# Shaping a minibinder for a Sphingomonas surface-adhesin E family protein

Target sequence: MLSYFAAIALSLTNAAAADSDWYYVDADSKGSNITFIDKGSIRTNAGGFTEAAMFSVLAQDEEGVSAYRFIVEFDCPANRSHLMTGEMFDSALKSDGPSDMGVEWEGTDPGTQGETILKFVCSKGASAPDSKSLGAAFPLAKGRAILAERAAKKGS

Starting binder sequence: LKIYRMKKFLEEELGFEIDFTGVFIELIKEFKKIKYEDLTPEQKEAYKDILEYAKDNPEVLEELKK

The two are predicted to dock like this:
Amino acid sequence: MLSYFAAIALSLTNAAAADSDWYYVDADSKGSNITFIDKGSIRTNAGGFTEAAMFSVLAQDEEGVSAYRFIVEFDCPANRSHLMTGEMFDSALKSDGPSDMGVEWEGTDPGTQGETILKFVCSKGASAPDSKSLGAAFPLAKGRAILAERAAKKGS
Amino acid sequence: LKIYRMKKFLEEELGFEIDFTGVFIELIKEFKKIKYEDLTPEQKEAYKDILEYAKDNPEVLEELKK
């Protein structure tokens, strides 16, 4: 009986995120956030840049925000990125829709999550061969579970 | 404040080098309509960031002076 409720819930979330394939990429060392890339979204766009969707999950809600989704494009040879759209999600994955983040291209600082994300997208995941598919659903619950597990290890 | 909040997350937490010029110019235009003491704590935080950014960014400094 209980298992069919889980299957129904998974079917609903899977339909909303069809063709997505989320992979863990990096997390803040203080355990405040964790970032995933939709490997199924990685493509060369019309401008010749490598485009991907990323999903950053917060350990704690901040003014009603539980996660961000960004569409980002990378100039991989130049190590530069352009944040195309940004979107805020609450804990129920409700969103007001994406916002245009502007036209500016940015560098990435060495040793940051941004550099790790760029390397993952530009290598189509080869930079993190141990990362595994998390499936098509937005990994809000999974991201929070990973952050909570890491916090519990520090406190034990 | 939505775009500012997202850009701030990208810079502070993820380490992207973010260009705040456009969003700060828009925020300045909005903040001029409000007394400083009536700004929310988040708006006051953004205003502090704007002042620091303007020191090296004359486009933003010019908007503050209007």
């Amino acid at each position: 009986m209980l298992s069919y409720f889980a299957a129904i819930a998974l079917s609903l979330t899977n339909a909303a995120a069809a063709d997505s394939d989320w992979y863990y990429v990096d997390a803040d060392s203080k355990g405040s956030n964790i970032t995933f890339i939709d490997k199924g979204s990685i493509r060369t766009n019309a401008g010749g840049f490598t485009e991907a969707a990323m999903f950053s999950v917060l350990a704690q809600d901040e003014e009603g925000v539980s996660a961000y989704r960004f569409i980002v494009e990378f100039d991989c040879p130049a190590n530069r990125s352009h944040l195309m759209t940004g979107e805020m999600f609450d804990s129920a994955l409700k969103s007001d829709g994406p916002s245009d983040m502007g036209v500016e291209w940015e560098g990435t600082d060495p040793g940051t999550q941004g550099e790790t994300i760029l390397k993952f997208v530009c290598s189509k995941g080869a930079s993190a061969p141990d990362s595994k598919s998390l499936g098509a659903a937005f990994p809000l619950a999974k991201g929070r579970a990973i952050l909570a597990e890491r916090a519990a290890k520090k406190g034990s | 404040l939505k775009i500012y909040r997202m850009k701030k997350f990208l810079e502070e937490e993820l380490g992207f080098e973010i260009d705040f010029t456009g969003v700060f110019i828009e925020l300045i235009k909005e903040f001029k309509k409000i007394k400083y003491e009536d700004l929310t704590p988040e708006q006051k935080e953004a205003y502090k960031d704007i002042l620091e950014y303007a020191k090296d960014n004359p486009e933003v400094l010019e908007e503050l002076k209007k």

The target site is a patch of strands bearing Leu58, Tyr68, Phe70, Leu83 and Met88, bordered by acidic loops. The 66-residue binder lays its first helix across this patch, and the loop that follows runs alongside target residues 104 to 114. All structures and binding outcomes here are predictions, with no measured affinities behind them.

## Round 1: K2A and F16H

Q: What happens when binder Lys2 becomes alanine and Phe16 becomes histidine?

A: The pair is predicted to impair binding severely, and no reliable pose emerges. In the starting design, Lys2 rests on target Met88 and hydrogen-bonds to Gly97 and Ser99, while Phe16 lies against target Ser81 and Gly114. Alanine is too short for Lys2's side-chain contacts and histidine is more polar than phenylalanine, but their effects cannot be separated.

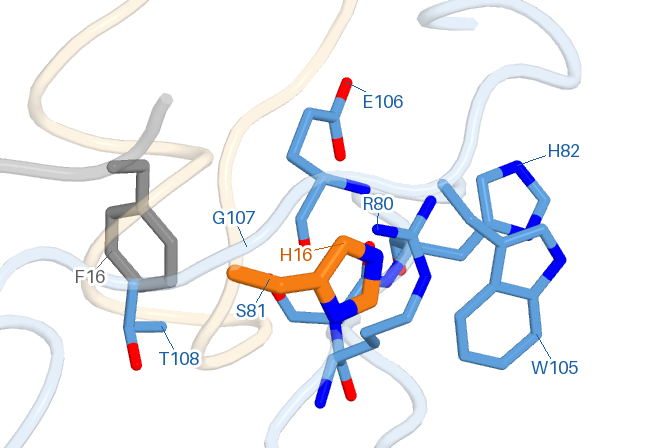
F16H overlaid on the earlier pose near target Ser81, Trp105 and Thr108, with the old side chain gray, the new one orange and target residues blue. Dashes in these pictures mark polar contacts in a single prediction; the text counts only contacts that most of the models share.

## Round 2: F9L and I18A

Q: How do smaller side chains fare at binder positions 9 and 18?

A: Predicted affinity falls. In the first helix, Phe9 spans target Asn33, Ser56, Leu58, Tyr68 and Phe70, whereas leucine reaches only Tyr68 and Phe70. In the loop, Ala18 keeps little of isoleucine's contact with target Glu106. Either loss of packing could contribute.

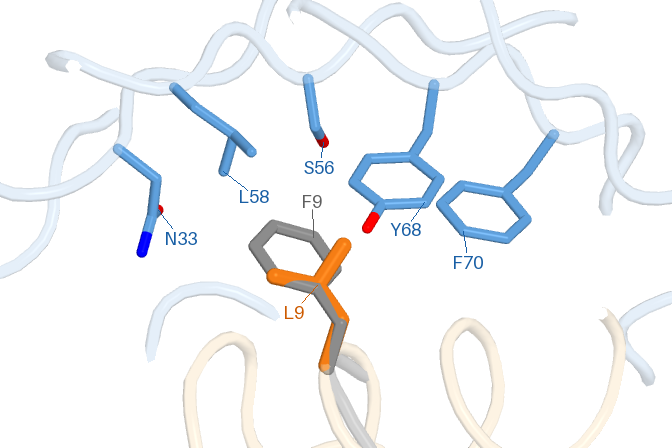
F9L beside target Asn33, Ser56, Leu58, Tyr68 and Phe70.

## Round 3: L10Q and E17K

Q: What do glutamine at binder position 10 and lysine at 17 do?

A: They are predicted to be tolerated, with little change in rank, and are not kept. Gln10 touches target Phe70 and Leu83, as leucine does. Lys17 turns a repulsion with target Asp109 into a salt bridge but loses the backbone hydrogen bond to Gly107. Gains and losses may cancel.

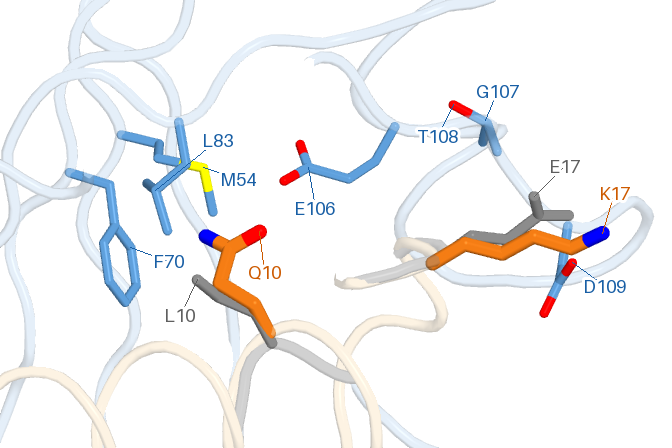
L10Q and E17K with target Phe70, Leu83, Gly107 and Asp109.

## Round 4: I3M

Q: Does methionine in place of binder Ile3 matter?

A: Predicted affinity is essentially unchanged, so isoleucine stays. Ile3 sits against target Ser99, while methionine only grazes Ser99 and Asp100. This end of the helix seems to offer a longer side chain little to grip.

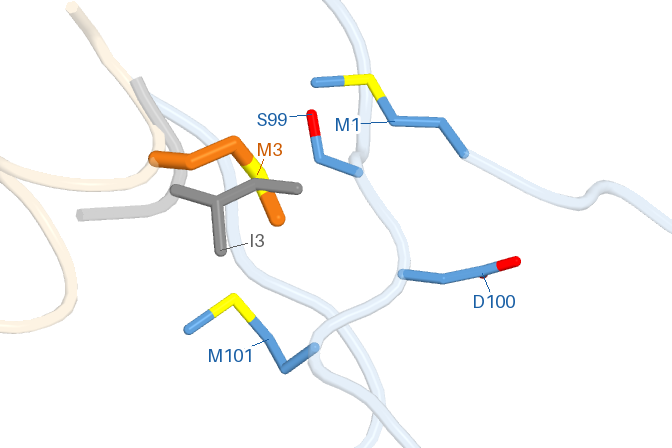
I3M near target Ser99, Asp100 and Met101.

## Round 5: E11K and E42L

Q: What follows from replacing binder Glu11 with lysine and Glu42 with leucine?

A: The design ranks higher and becomes the best design so far, carrying both mutations forward. Glu42, in the third helix, lies close to target Glu63, and leucine removes that repulsion while making only light contact. Position 11 has no lasting target contact before or after. Making the binder less negative plausibly suits this acidic site, though neither mutation is tested alone.

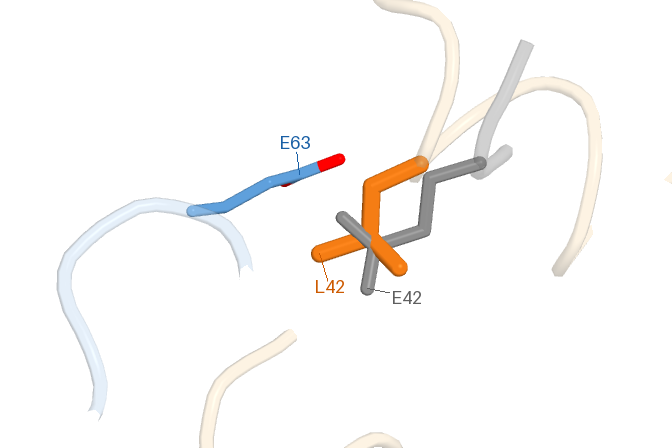
E42L next to target Glu63.

## Round 6: F16E

Q: What is the effect of glutamate at binder position 16?

A: It is predicted to be damaging. In the best design so far, Phe16 nestles among target Ser81, Leu83, Thr108, Gly114 and Ile117. Glutamate merely brushes Ser81 and Gly114. This lone mutation suggests that the partly hydrophobic niche prefers a large nonpolar group to a charge.

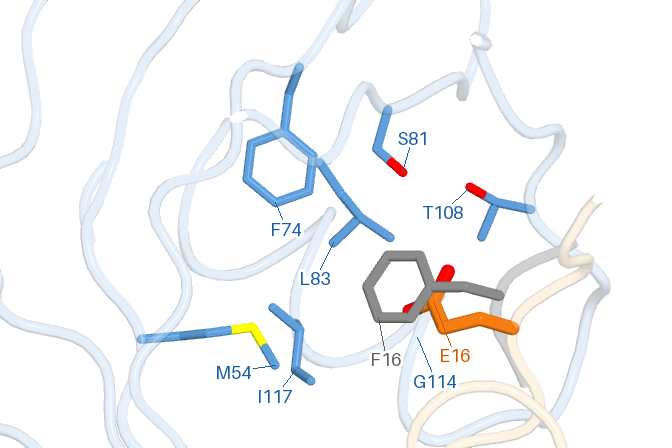
F16E among target Ser81, Leu83, Thr108, Gly114 and Ile117.

## Round 7: F9Q and L42F

Q: How does the binder respond to glutamine at position 9 and phenylalanine at 42?

A: Predicted affinity drops sharply. Of the target residues around Phe9, glutamine retains only Tyr68. Phe42, like leucine, hardly meets target Glu63. The lost aromatic packing at position 9 is the likelier cause.

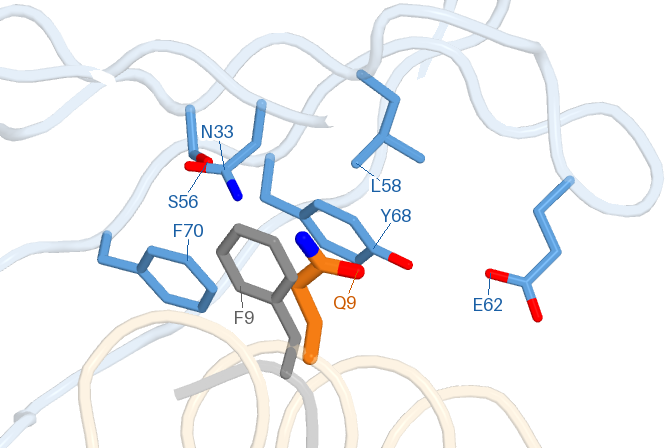
F9Q with target Asn33, Ser56, Leu58, Tyr68 and Phe70.

## Round 8: M6V

Q: What changes when valine replaces binder Met6?

A: The design ranks far lower. Met6 extends from the first helix across target Tyr68, Phe70, Gly86, Glu87, Met88 and Met101, and valine loses Glu87 and Met88. Both side chains are hydrophobic, so reach and shape probably matter here. Valine's branching also suits a helix less well.

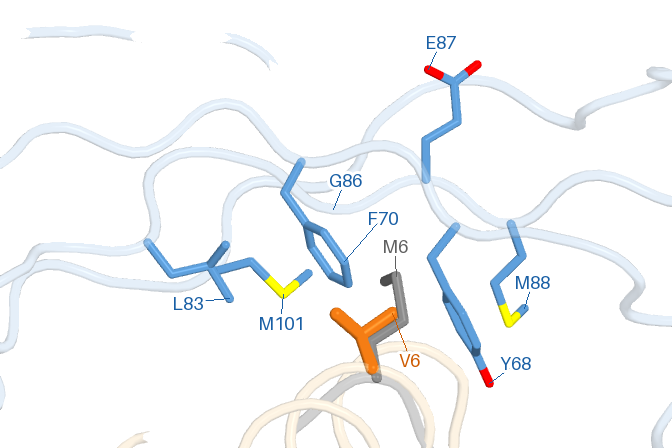
M6V against target Tyr68, Phe70, Glu87, Met88 and Met101.

## Round 9: L14I and E17N

Q: What do isoleucine at binder position 14 and asparagine at 17 bring?

A: Predicted affinity holds about level, and neither is adopted. At the end of the helix, Ile14 keeps leucine's contacts with target Gln113 and Gly114, adding Met54 and a backbone hydrogen bond to Gln113. Asn17 removes the repulsion with target Glu106 and Asp109 and bonds to the Gly107 backbone. These apparent gains do not show in the outcome.

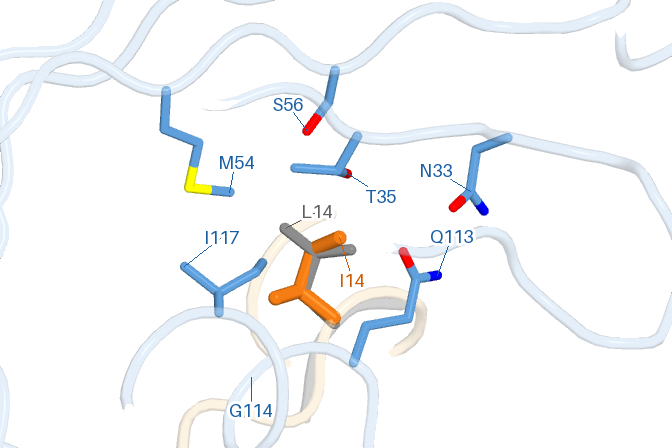
L14I near target Met54, Gln113 and Gly114.

## Round 10: K2G and D19Q

Q: How do glycine at binder position 2 and glutamine at 19 fare?

A: The design ranks about the same and is set aside. Gly2 gives up the hydrogen bonds to target Gly97 and Ser99 and most contact with Met88. Gln19 removes a repulsion with target Glu104 and hydrogen-bonds to Glu106. Either the effects offset each other or both are small.

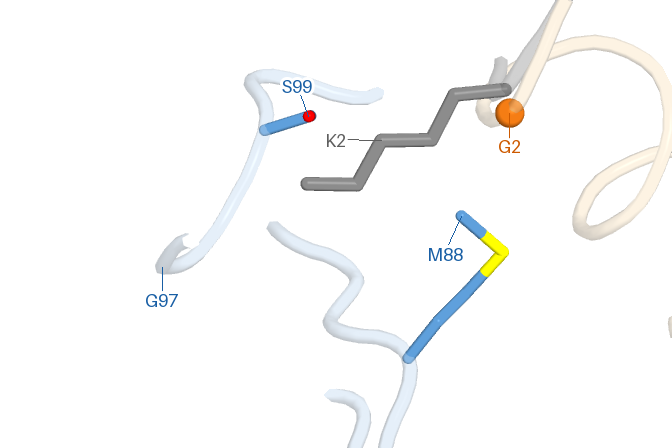
K2G beside target Met88, Gly97 and Ser99.

## Round 11: M6F and E13L

Q: What happens with phenylalanine at binder position 6 and leucine at 13?

A: Predicted affinity is far lower, and the binder has no dependable placement. A rigid ring may not fit where Met6 lies between target Tyr68, Phe70 and Met88. Leucine also cannot make Glu13's hydrogen bond to target Asn33, although it removes a like charge near Asp28. Either mutation could be responsible.

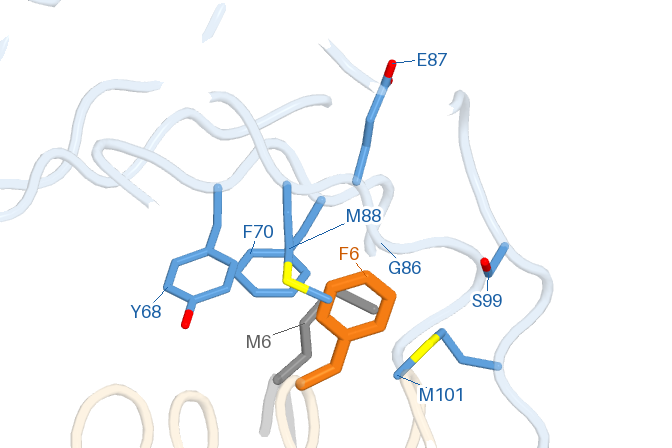
M6F with target Tyr68, Phe70, Met88 and Met101.

## Round 12: K2I and I3A

Q: What results from isoleucine at binder position 2 and alanine at 3?

A: Together they are predicted to impair binding. Ile2 still meets target Met88 but loses the hydrogen bonds to Gly97 and Ser99. Ala3 loses an already faint contact with target Ser99. Since glycine loses the same bonds without a net penalty in round 10, those bonds may not be the whole explanation.

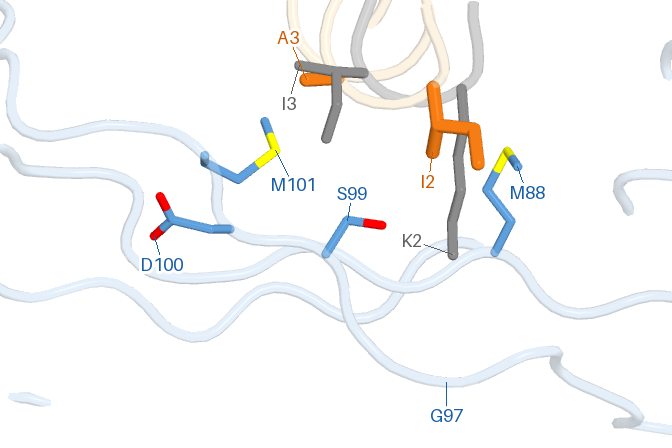
K2I and I3A near target Met88, Gly97, Ser99 and Asp100.

## Round 13: F9E and E13T

Q: How do glutamate at binder position 9 and threonine at 13 affect the interface?

A: This pair is predicted to be highly damaging. Glu9 keeps only target Tyr68 from phenylalanine's contacts and brings a negative charge near Glu62. Thr13 touches target Asn33 without hydrogen-bonding to it. Putting an acid on a largely nonpolar patch is probably the greater cost.

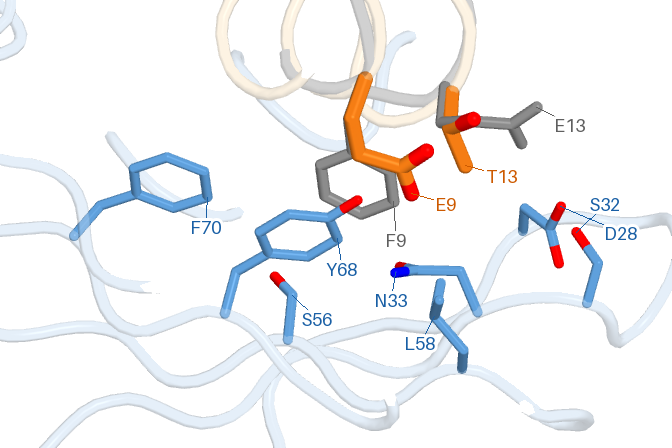
F9E and E13T with target Asp28, Asn33, Leu58, Tyr68 and Phe70.

## Round 14: R5M and E17Q

Q: What comes of methionine at binder position 5 and glutamine at 17?

A: Predicted affinity rises, and both mutations join the best design so far. Met5 trades arginine's contact with target Val65 and hydrogen bond to the Glu62 backbone for packing against Glu63 and Met88. Gln17 sheds the repulsion with target Glu106 and Asp109, hydrogen-bonds to Gly107 and Asp109, and lies against Thr108.

Lysine and asparagine also remove the acid at 17, with no net gain in their rounds. The benefit may therefore come from glutamine's particular fit, from Met5, or from both.

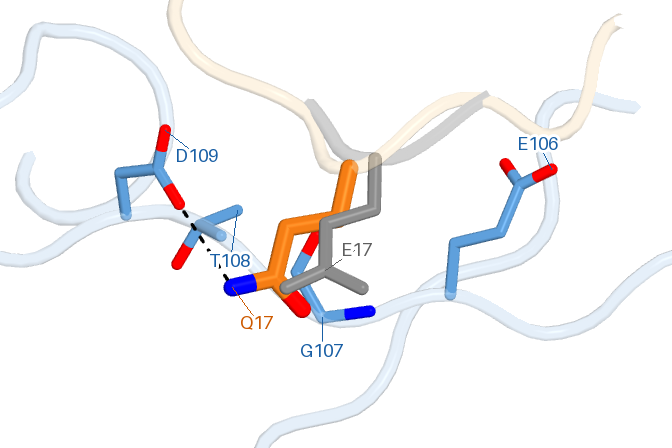
E17Q alongside target Glu106, Gly107, Thr108 and Asp109.

## Round 15: L1M

Q: Does changing the binder's first residue from leucine to methionine have an effect?

A: It is predicted to be advantageous and is carried into the best design so far. Neither side chain makes a persistent target contact, so the contacts do not explain the gain.

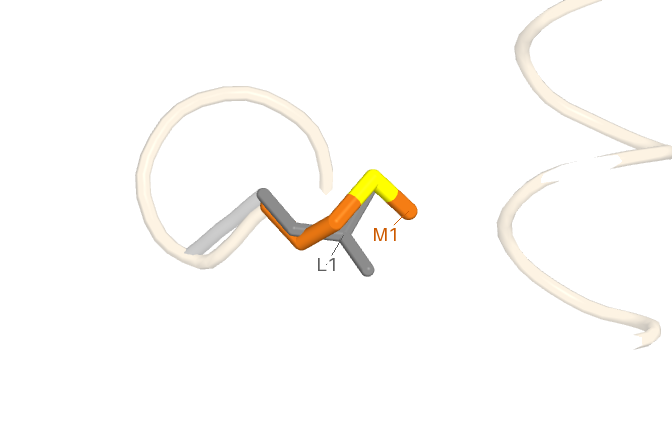
L1M, with no target residue close enough to be drawn.

## Round 16: F9L and L42V

Q: How does leucine at binder position 9 fare alongside valine at 42?

A: Predicted affinity is lower. Leu9 again keeps target Tyr68 and Phe70 but loses Asn33, Ser56 and Leu58, while Val42 preserves leucine's contact with target Glu63. The echo of round 2, with a different companion mutation, points to position 9.

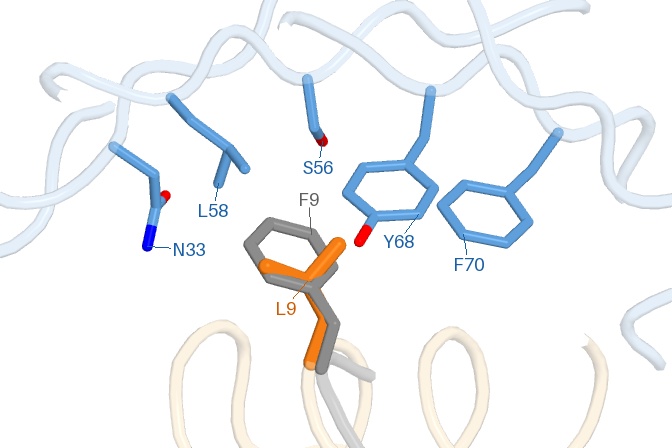
F9L with target Asn33, Ser56, Leu58, Tyr68 and Phe70.

## Round 17: M6E and G15N

Q: What do glutamate at binder position 6 and asparagine at 15 do?

A: The design ranks much lower, and its pose is uncertain. Glutamate would put a charge where Met6 meets target Tyr68, Phe70 and Met88. Asparagine may disturb the loop where Gly15 makes a backbone hydrogen bond to target Asp109. Their shares of the loss are unknown.

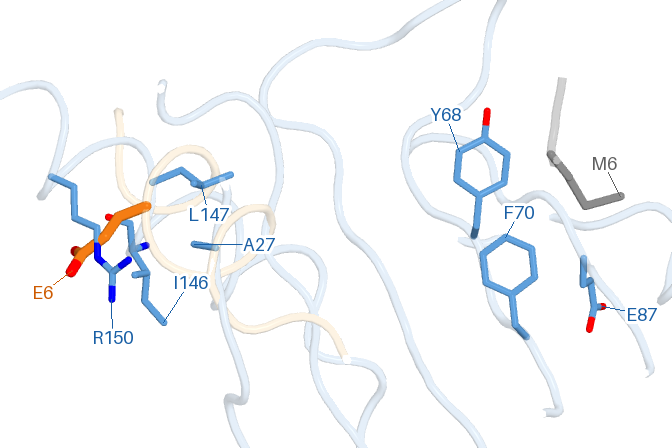
M6E overlaid on the earlier pose near target Tyr68, Phe70 and Glu87.

## The final design

The best design overall comes from round 15 and carries L1M, R5M, E11K, E17Q and E42L. It ranks far higher than the start, with a confidently predicted interface.

Final binder sequence: MKIYMMKKFLKEELGFQIDFTGVFIELIKEFKKIKYEDLTPLQKEAYKDILEYAKDNPEVLEELKK

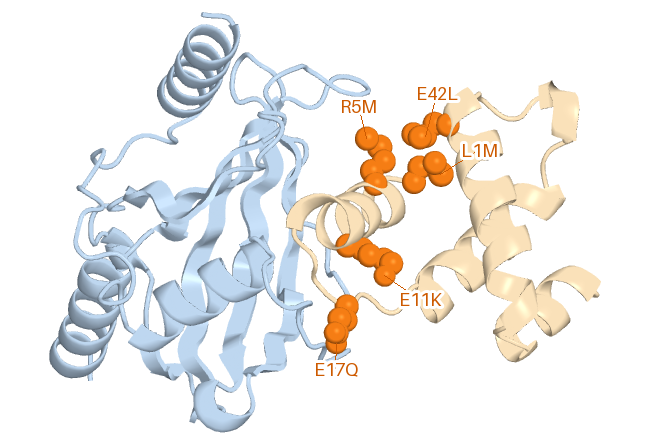
The final complex, with the target pale blue, the binder pale orange and side chains that differ from the start as orange spheres.

## What this target wants from a binder

The predictions favor an interface carried by binder Met6, Phe9 and Phe16. Position 6 suits a long, flexible, nonpolar side chain reaching from target Tyr68 and Phe70 to Met88. Position 9 suits an aromatic ring that also covers target Asn33, Ser56 and Leu58, although it is only ever mutated alongside another position. Position 16 suits a large hydrophobic group beside target Leu83 and Gly114.

Around this core, the predictions favor fewer acids facing the target's acidic loops. Binder Gln17 hydrogen-bonds to target Gly107 and Asp109, while Met5 and Leu42 lie against target Glu63, though each arrives as half of a pair. Binder positions 3, 10 and 14 appear to allow some variation.

The changes to avoid are smaller, polar or charged side chains at binder positions 6, 9 and 16, and possibly a rigid ring at 6. An extra salt bridge or hydrogen bond at the rim does not guarantee higher predicted affinity.